The target is a DNA-binding transcriptional regulator of the GntR family, from Streptosporangiaceae. Its site has two neighboring patches: one around L27, P34 and Y43, the other around L87, E90 and Y120.

Target sequence: MLDRDGPVPLYKQVADLVQRHIDDGDLGPGEAVPSEAELEAGYGIARTTARRVTRELRERGLVHTVHGKGTFVGPAGTRLHRRTTPLYEEIAMEIAGMIRRGALRAGRRIPDEKTLMERYGVARVTVRNSVAFLREQGWVVTAGRRGTYVSPPERWPDPPD

The starting binder is a 63-residue minibinder with two helices facing the target: MNEELGELWFASQRELRELAEEIAGDDPARRERASRRYHELRNEVHAITQGRIEELAEEARRQ

Folding the sequences together gives this model.
């Protein structure tokens, strides 16, 4: 654990801990390392120390930074894993998967907000963001007070040709 | 001890990856159980971490 009274700077100690987790496979290529705020909260270090941790990991060649997204294990260009996406997007992609495989059928209503909150263990705002993402992508349509329905398959997202 | 939250975060990341593999798998029952646990765990860790981040931000404003 951290030795706050010893001669080794805290930023090096935290960087060593993060590196150990990477080496042990707790984080793999394309997975996010803790943000500066998460490092501050998780290890009780100042934000400036947390920035130094991230810089140290980069200098060790363990991580790369993607502007606007965070810092990730591996070299620049590594495919980012889904953990880099907001929780609401991951939930939306799981529901889209249910639609694609027919577990939620075209023209039928998706579960209401309360049911989705309970199923995924999340707040209403997260469910609303998930449903909004599904709507934007063409997976569902909202019919006023009647609820939200699975779109016809013609409207589902396609990969580019 | 402040370090406990940091180590909890890493322990959760490994469990989340293992659950994600089950979600991608073939067994519908395992997929559903894994999906429920995955989102509960991710939400719980996020809530604890965000709560602490907000506390620190409030403390900084008060000086």
């Amino acid at each position: 654990m951290l030795d706050r009274d010893g001669p080794v700077p805290l930023y090096k100690q935290v960087a060593d801990l993060v590196q150990r987790h990477i080496d042990d496979g707790d984080l793999g290529p394309g997975e996010a390392v803790p943000s500066e705020a998460e490092l501050e909260a998780g290890y009780g270090i100042a934000r400036t120390t947390a920035r130094r941790v991230t810089r140290e990991l980069r200098e060790r060649g363990l991580v790369h930074t993607v502007h606007g997204k965070g810092t990730f294990v591996g070299p620049a260009g590594t495919r980012l894993h889904r953990r880099t996406t907001p929780l609401y997007e991951e939930i939306a992609m799981e529901i889209a998967g249910m639609i694609r495989r027919g577990a939620l059928r075209a023209g039928r209503r998706i579960p209401d907000e309360k049911t989705l909150m309970e199923r995924y263990g999340v707040a209403r705002v997260t469910v609303r963001n998930s449903v909004a993402f599904l709507r934007e992508q063409g997976w569902v349509v909202t019919a006023g007070r009647r609820g939200t329905y699975v779109s016809p398959p013609e409207r589902w997202p396609d990969p580019p040709d | 001890m402040n370090e406990e939250l940091g180590e909890l975060w890493f322990a959760s990341q490994r469990e989340l990856r293992e659950l994600a593999e089950e979600i991608a798998g073939d067994d519908p029952a395992r997929r559903e159980r894994a999906s429920r646990r995955y989102h509960e765990l991710r939400n719980e860790v996020h809530a604890i971490t965000q709560g602490r981040i907000e506390e620190l931000a409030e403390e900084a404003r008060r000086q």

Every structure and binding outcome here is a computer prediction, not a measurement. Each mutant is made from and compared with the reference, the best design so far. Mutated positions always belong to the binder.

Q: Do E to M at position 3, E to I at 7 and R to T at 14 make the binder stick better?

A: No, predicted binding is far worse, with no reliable pose. In the reference, E7 pairs with target R20 and hydrogen-bonds to H21 and Y43, R14 pairs with target D26, and E3 bonds to the target's L2 backbone. Stripping these charged side chains together probably costs too much.

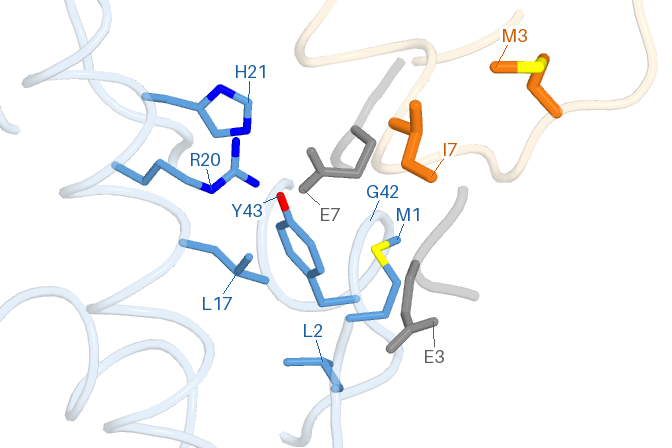
E7I and E3M near target M1, L2, R20, H21 and Y43, overlaid on the earlier pose, with old side chains gray, new ones orange and target residues blue. Only one of the repeated predictions is pictured each time, with dashes for its possible hydrogen bonds; the discussion ignores those that don't recur across predictions.

Q: With W to F at position 9, Y to F at 38 and H to F at 39, is the binder stronger or weaker?

A: Much weaker, the prediction says, and its placement is uncertain. Phenylalanine cannot make the hydrogen bonds from Y38 to target E90 or from H39 to target E94, and offers less surface than W9 to target L27, V33 and P34. The blame cannot be divided.

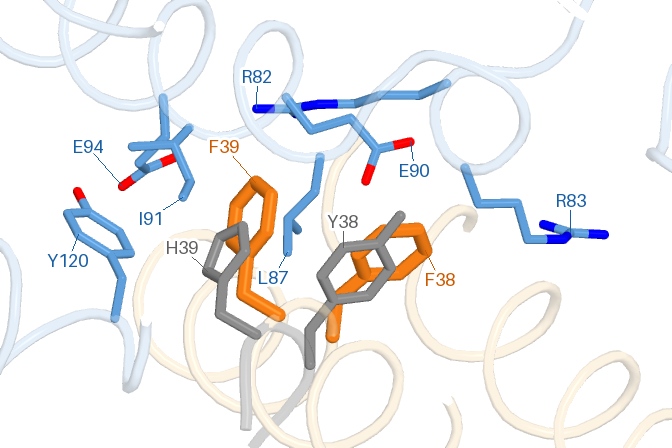
H39F and Y38F near target L87, E90, I91, E94 and Y120.

Q: True or false: E to L at position 3, E to F at 7 and S to H at 35 leave binding about equal?

A: False; predicted binding is worse, without a dependable pose. The glutamates again give way to hydrophobic groups, which may suit their polar partners poorly. S35, which hydrogen-bonds to target E94, is replaced too.

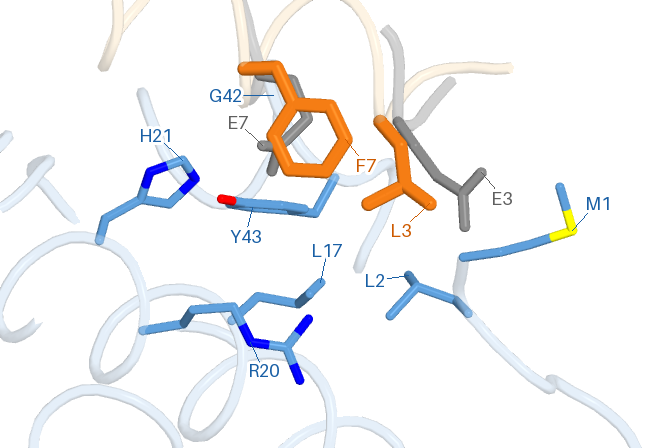
E3L and E7F near target M1, L2, R20, H21 and Y43.

Q: Is the binder improved by R to A at position 42?

A: It appears not; predicted binding hardly changes. R42 pairs with target E90, bonds to the T85 backbone and lies against L87, whereas alanine only meets P86. The binder shifts and its W9 trades target L27 for E38, which may compensate.

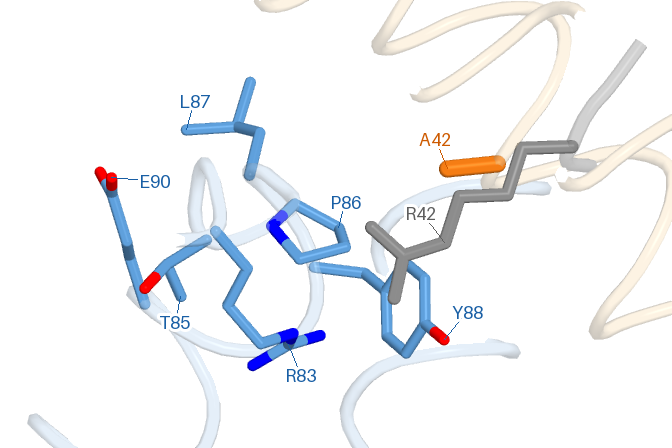
R42A near target T85, P86, L87 and E90.

Q: Does A to S at position 20 gain or lose affinity?

A: Neither; predicted affinity holds. Alanine has no consistent partner and serine only grazes target H81 and R83, so the added hydroxyl seems to have little to do.

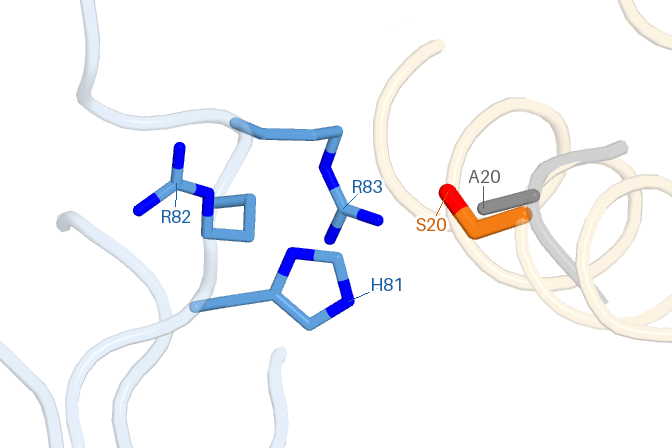
A20S near target H81, R82 and R83.

Q: Which word fits G to M at position 6, H to F at 39 and E to R at 40: stronger or weaker?

A: Neither; the prediction is about equal. M6 adds packing on target P34 and Y43, F39 swaps the E94 hydrogen bond for broader packing, and R40 reaches the target's E118 backbone. Losses elsewhere, including the bond from E7 to target Y43, may cancel these gains.

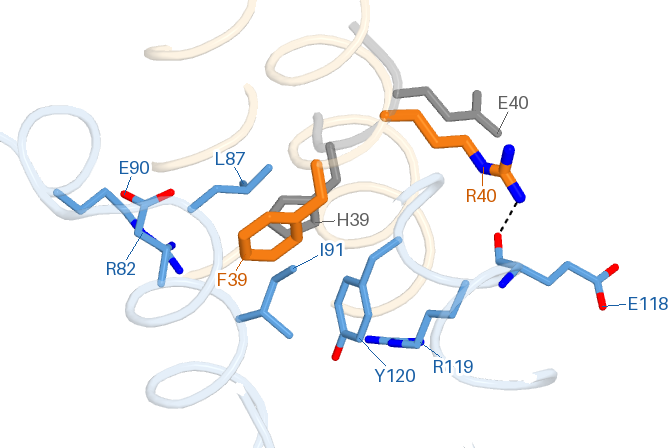
H39F and E40R near target L87, I91, E118 and Y120.

Q: Does T to M at position 49 help the binder hold on?

A: Yes, predicted binding improves, and this mutant becomes the reference. Both residues rest on target E38, though the longer methionine may cover its carbon stem better. Binder R17 also gains contact with target L27, and binder E32 with R119, so the benefit could be indirect.

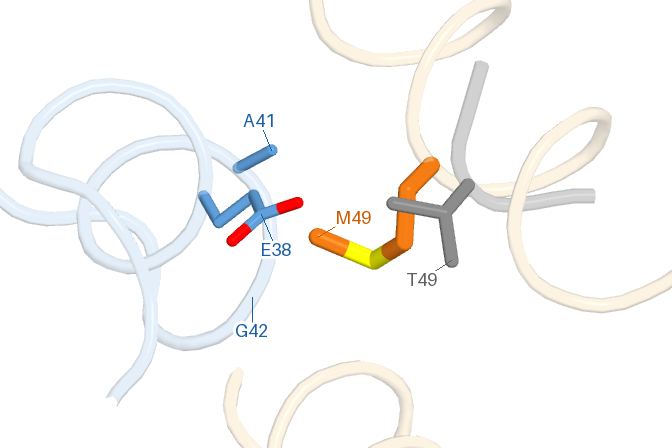
T49M near target E38, A41 and G42.

Q: Would F to W at position 10, R to K at 36 and L to I at 56 give a stronger or weaker binder?

A: Neither; it is predicted to be comparable. W10 stays among target V18, H21, L27 and P34 and hydrogen-bonds to Y43. K36 keeps the bond to the target's E118 backbone, and I56 still sits on target E40 and A41. Similar chemistry appears to do similar work.

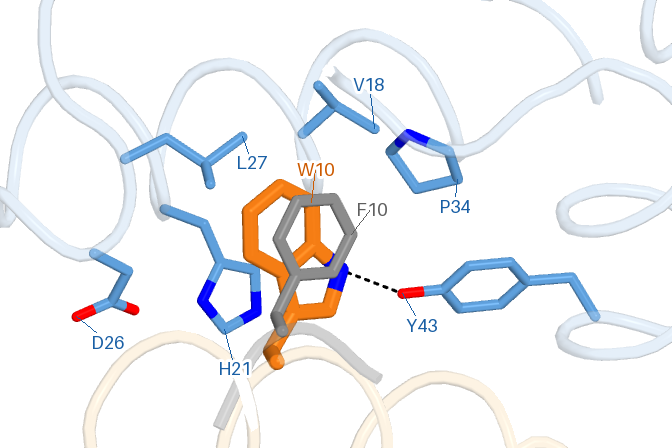
F10W near target V18, H21, L27, P34 and Y43.

Q: True or false: a mutant with R to V at position 14, R to Y at 36 and M to E at 49 matches the reference?

A: False; it is predicted to bind far worse and finds no convincing pose. The arginines that bond to the target's D24 and E118 backbones are gone, as is the salt bridge to D26. E49 would also put a negative charge beside target E38. Any of these could hurt.

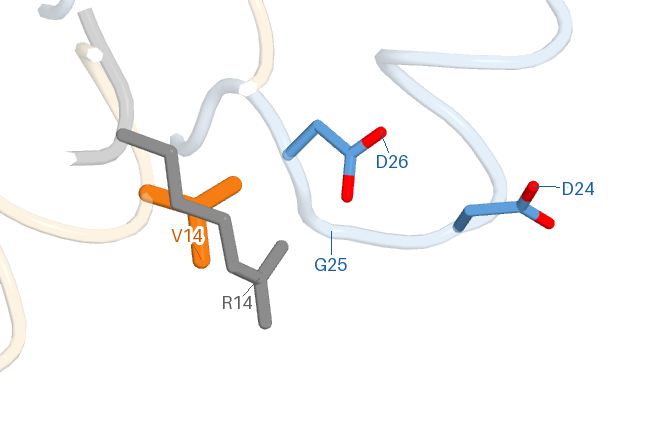
R14V near target D24, G25 and D26.

Q: Do E to D at position 7, R to Y at 14 and E to Q at 32 improve the binder?

A: It appears not; predicted binding falls sharply. The shorter D7 loses the hydrogen bonds to target H21 and Y43. Y14 lies against target D26 but has no charge to pair with it, and Q32 gives up a salt bridge to target R119. Reach and charge both seem to matter.

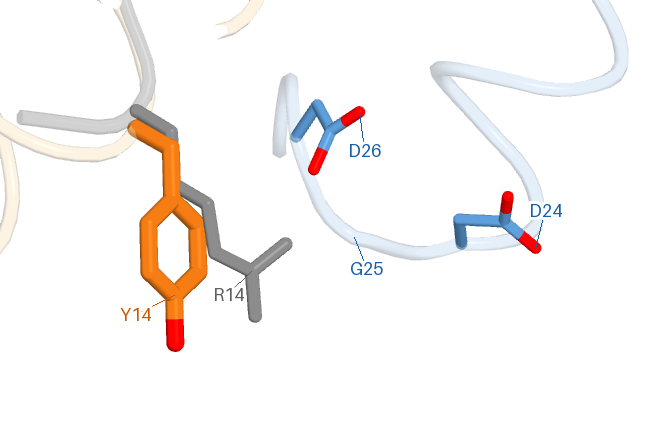
R14Y near target D24, G25 and D26.

Q: Is affinity gained or lost with F to W at position 10, R to N at 14 and H to L at 39?

A: Much is lost in the prediction, and no trustworthy pose emerges. W10 was tolerated earlier, so suspicion falls on the short, neutral N14 opposite target D26, or on losing the H39 ring against target I91 and Y120.

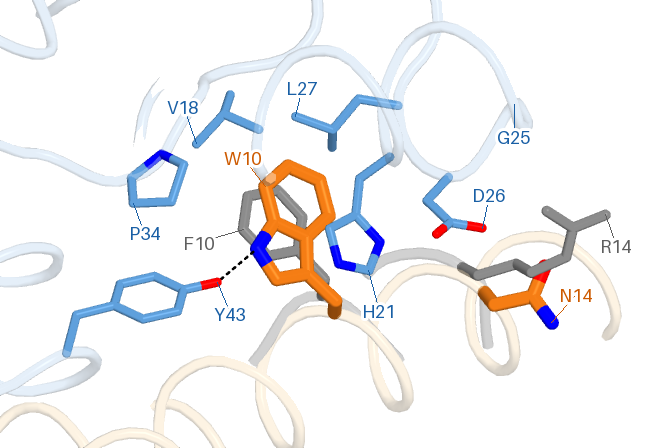
F10W and R14N near target H21, D26, L27 and Y43.

Q: Stronger or weaker: M to S at position 1, G to W at 6 and H to F at 39?

A: Stronger, as modelled, and all three mutations enter the reference. G6 offers only a backbone bond to target G42; tryptophan still bonds there and spreads over P34, E38 and Y43. F39 extends histidine's packing on target I91 and Y120 to L87, E90 and E94. Position 1 has no lasting contact either way. Since F39 also appeared in a neutral mutant, W6 is a plausible contributor, but it is not tested alone.

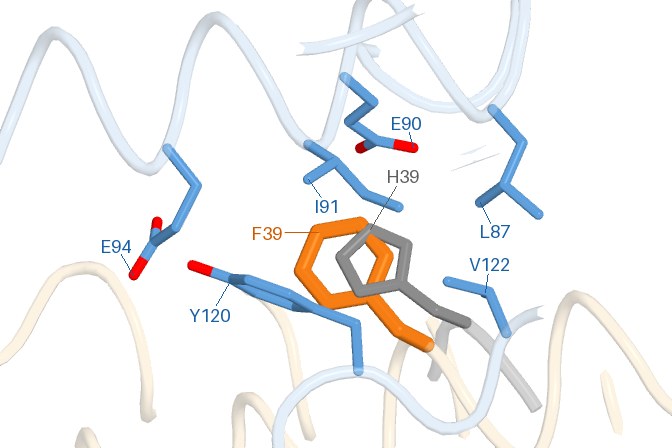
H39F near target L87, E90, I91, E94 and Y120.

Q: Does N to V at position 43 make the binder stick better?

A: No, predicted binding is far worse. Asparagine only brushes target L87 and G121, while valine packs on Y120, and binder E32 loses its salt bridge to target R119. The contacts do not fully explain the drop; a branched, nonpolar side chain may suit this helical position poorly.

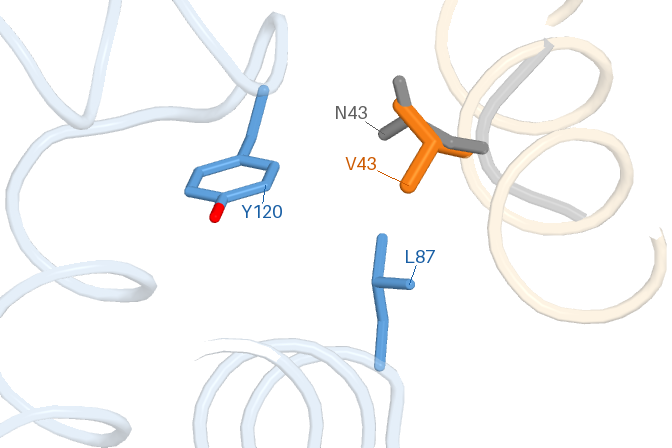
N43V near target L87 and Y120, with the old binder overlaid on the new pose.

Q: With L to F at position 8, N to D at 43 and H to Q at 46, is the result stronger or weaker?

A: Stronger in the prediction, so all three are carried forward. Unlike asparagine, D43 hydrogen-bonds to target T126 and the A123 backbone, and it nestles against L87 and V122. Position 8 stays without a regular partner, and Q46 only skims target L87 and T126. Aspartate's bonds are the likeliest cause, though it is not isolated.

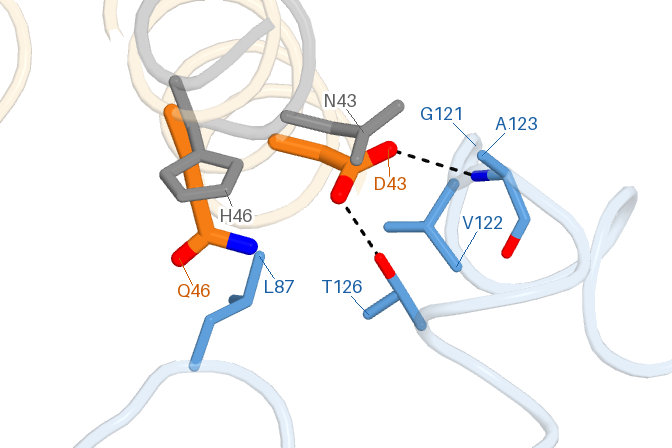
N43D and H46Q near target L87, V122, A123 and T126.

Q: True or false: F to S at position 10, A to Q at 20 and R to I at 36 make little difference?

A: False; predicted binding is far worse, with no credible pose. Serine removes the ring against target H21 and L27, and isoleucine cannot copy the bond from R36 to the target's E118 backbone. Glutamine may also crowd target R82, where A20 now rests.

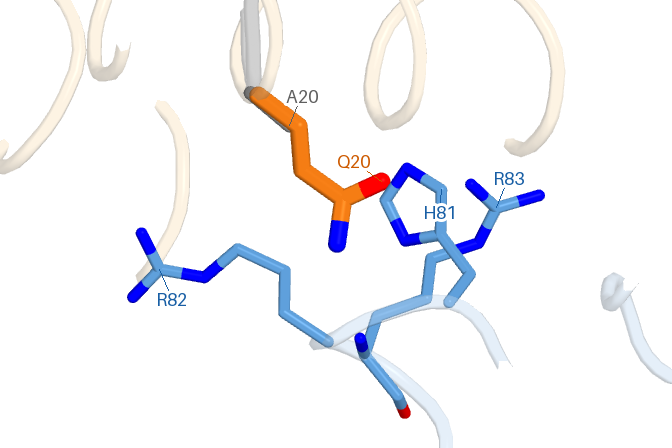
A20Q near target H81, R82 and R83, overlaid on the earlier pose.

Q: Is the binder improved by R to F at position 14, R to E at 36 and R to K at 42?

A: It appears not; predicted binding worsens and the pose moves. F14 touches target D26 without the salt bridge, while E36 and K42 lose steady hold of the target. Alanine was tolerated at 42 in an earlier design, so positions 14 and 36 may matter more.

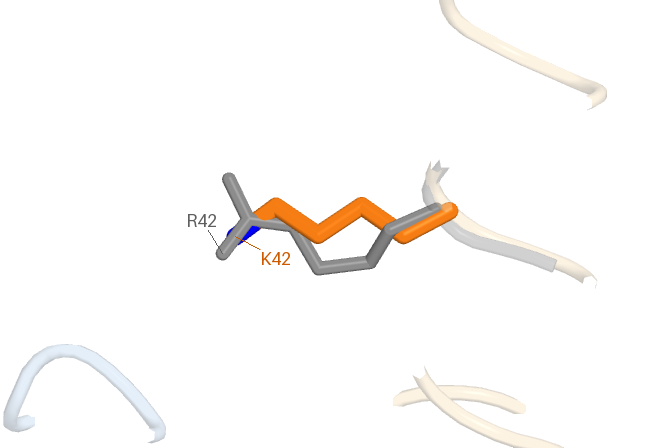
R42K, with the old binder overlaid on the new pose and no target residue close enough to draw.

The best design carries M1S, G6W, L8F, H39F, N43D, H46Q and T49M. It is predicted to bind far better than the start, with a confidently modelled interface.

Final sequence: SNEELWEFWFASQRELRELAEEIAGDDPARRERASRRYFELRDEVQAIMQGRIEELAEEARRQ

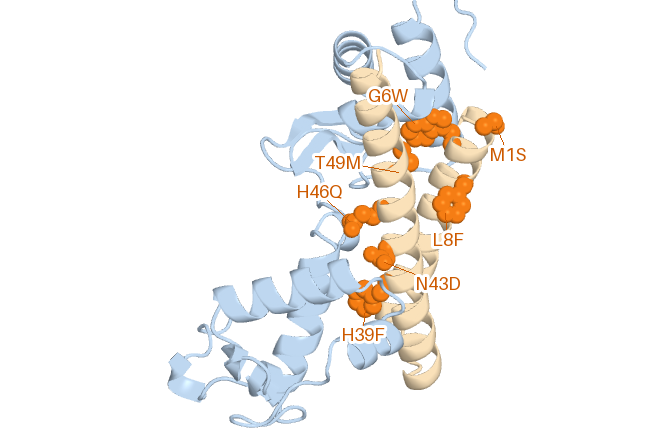
The final complex, with the target pale blue, the binder pale orange and side chains that differ from the start as orange spheres.

On the binder's first helix, the predictions favor aromatic rings at 6, 9 and 10 over target L27, P34 and Y43, with R14 beside target D26. On the second, they favor phenylalanine at 39 against target L87, I91 and Y120, aspartate at 43 toward target A123 and T126, methionine at 49 on target E38, and arginine or lysine at 36 reaching the target's E118 backbone.

The clearest things to avoid are valine at 43 and replacing R14. Every mutant that changes R14 or E7, shrinks F10 or removes the positive charge at 36 is predicted to bind worse, although each carries other mutations too. Overall, the predictions favor broader packing that keeps these polar side chains in place.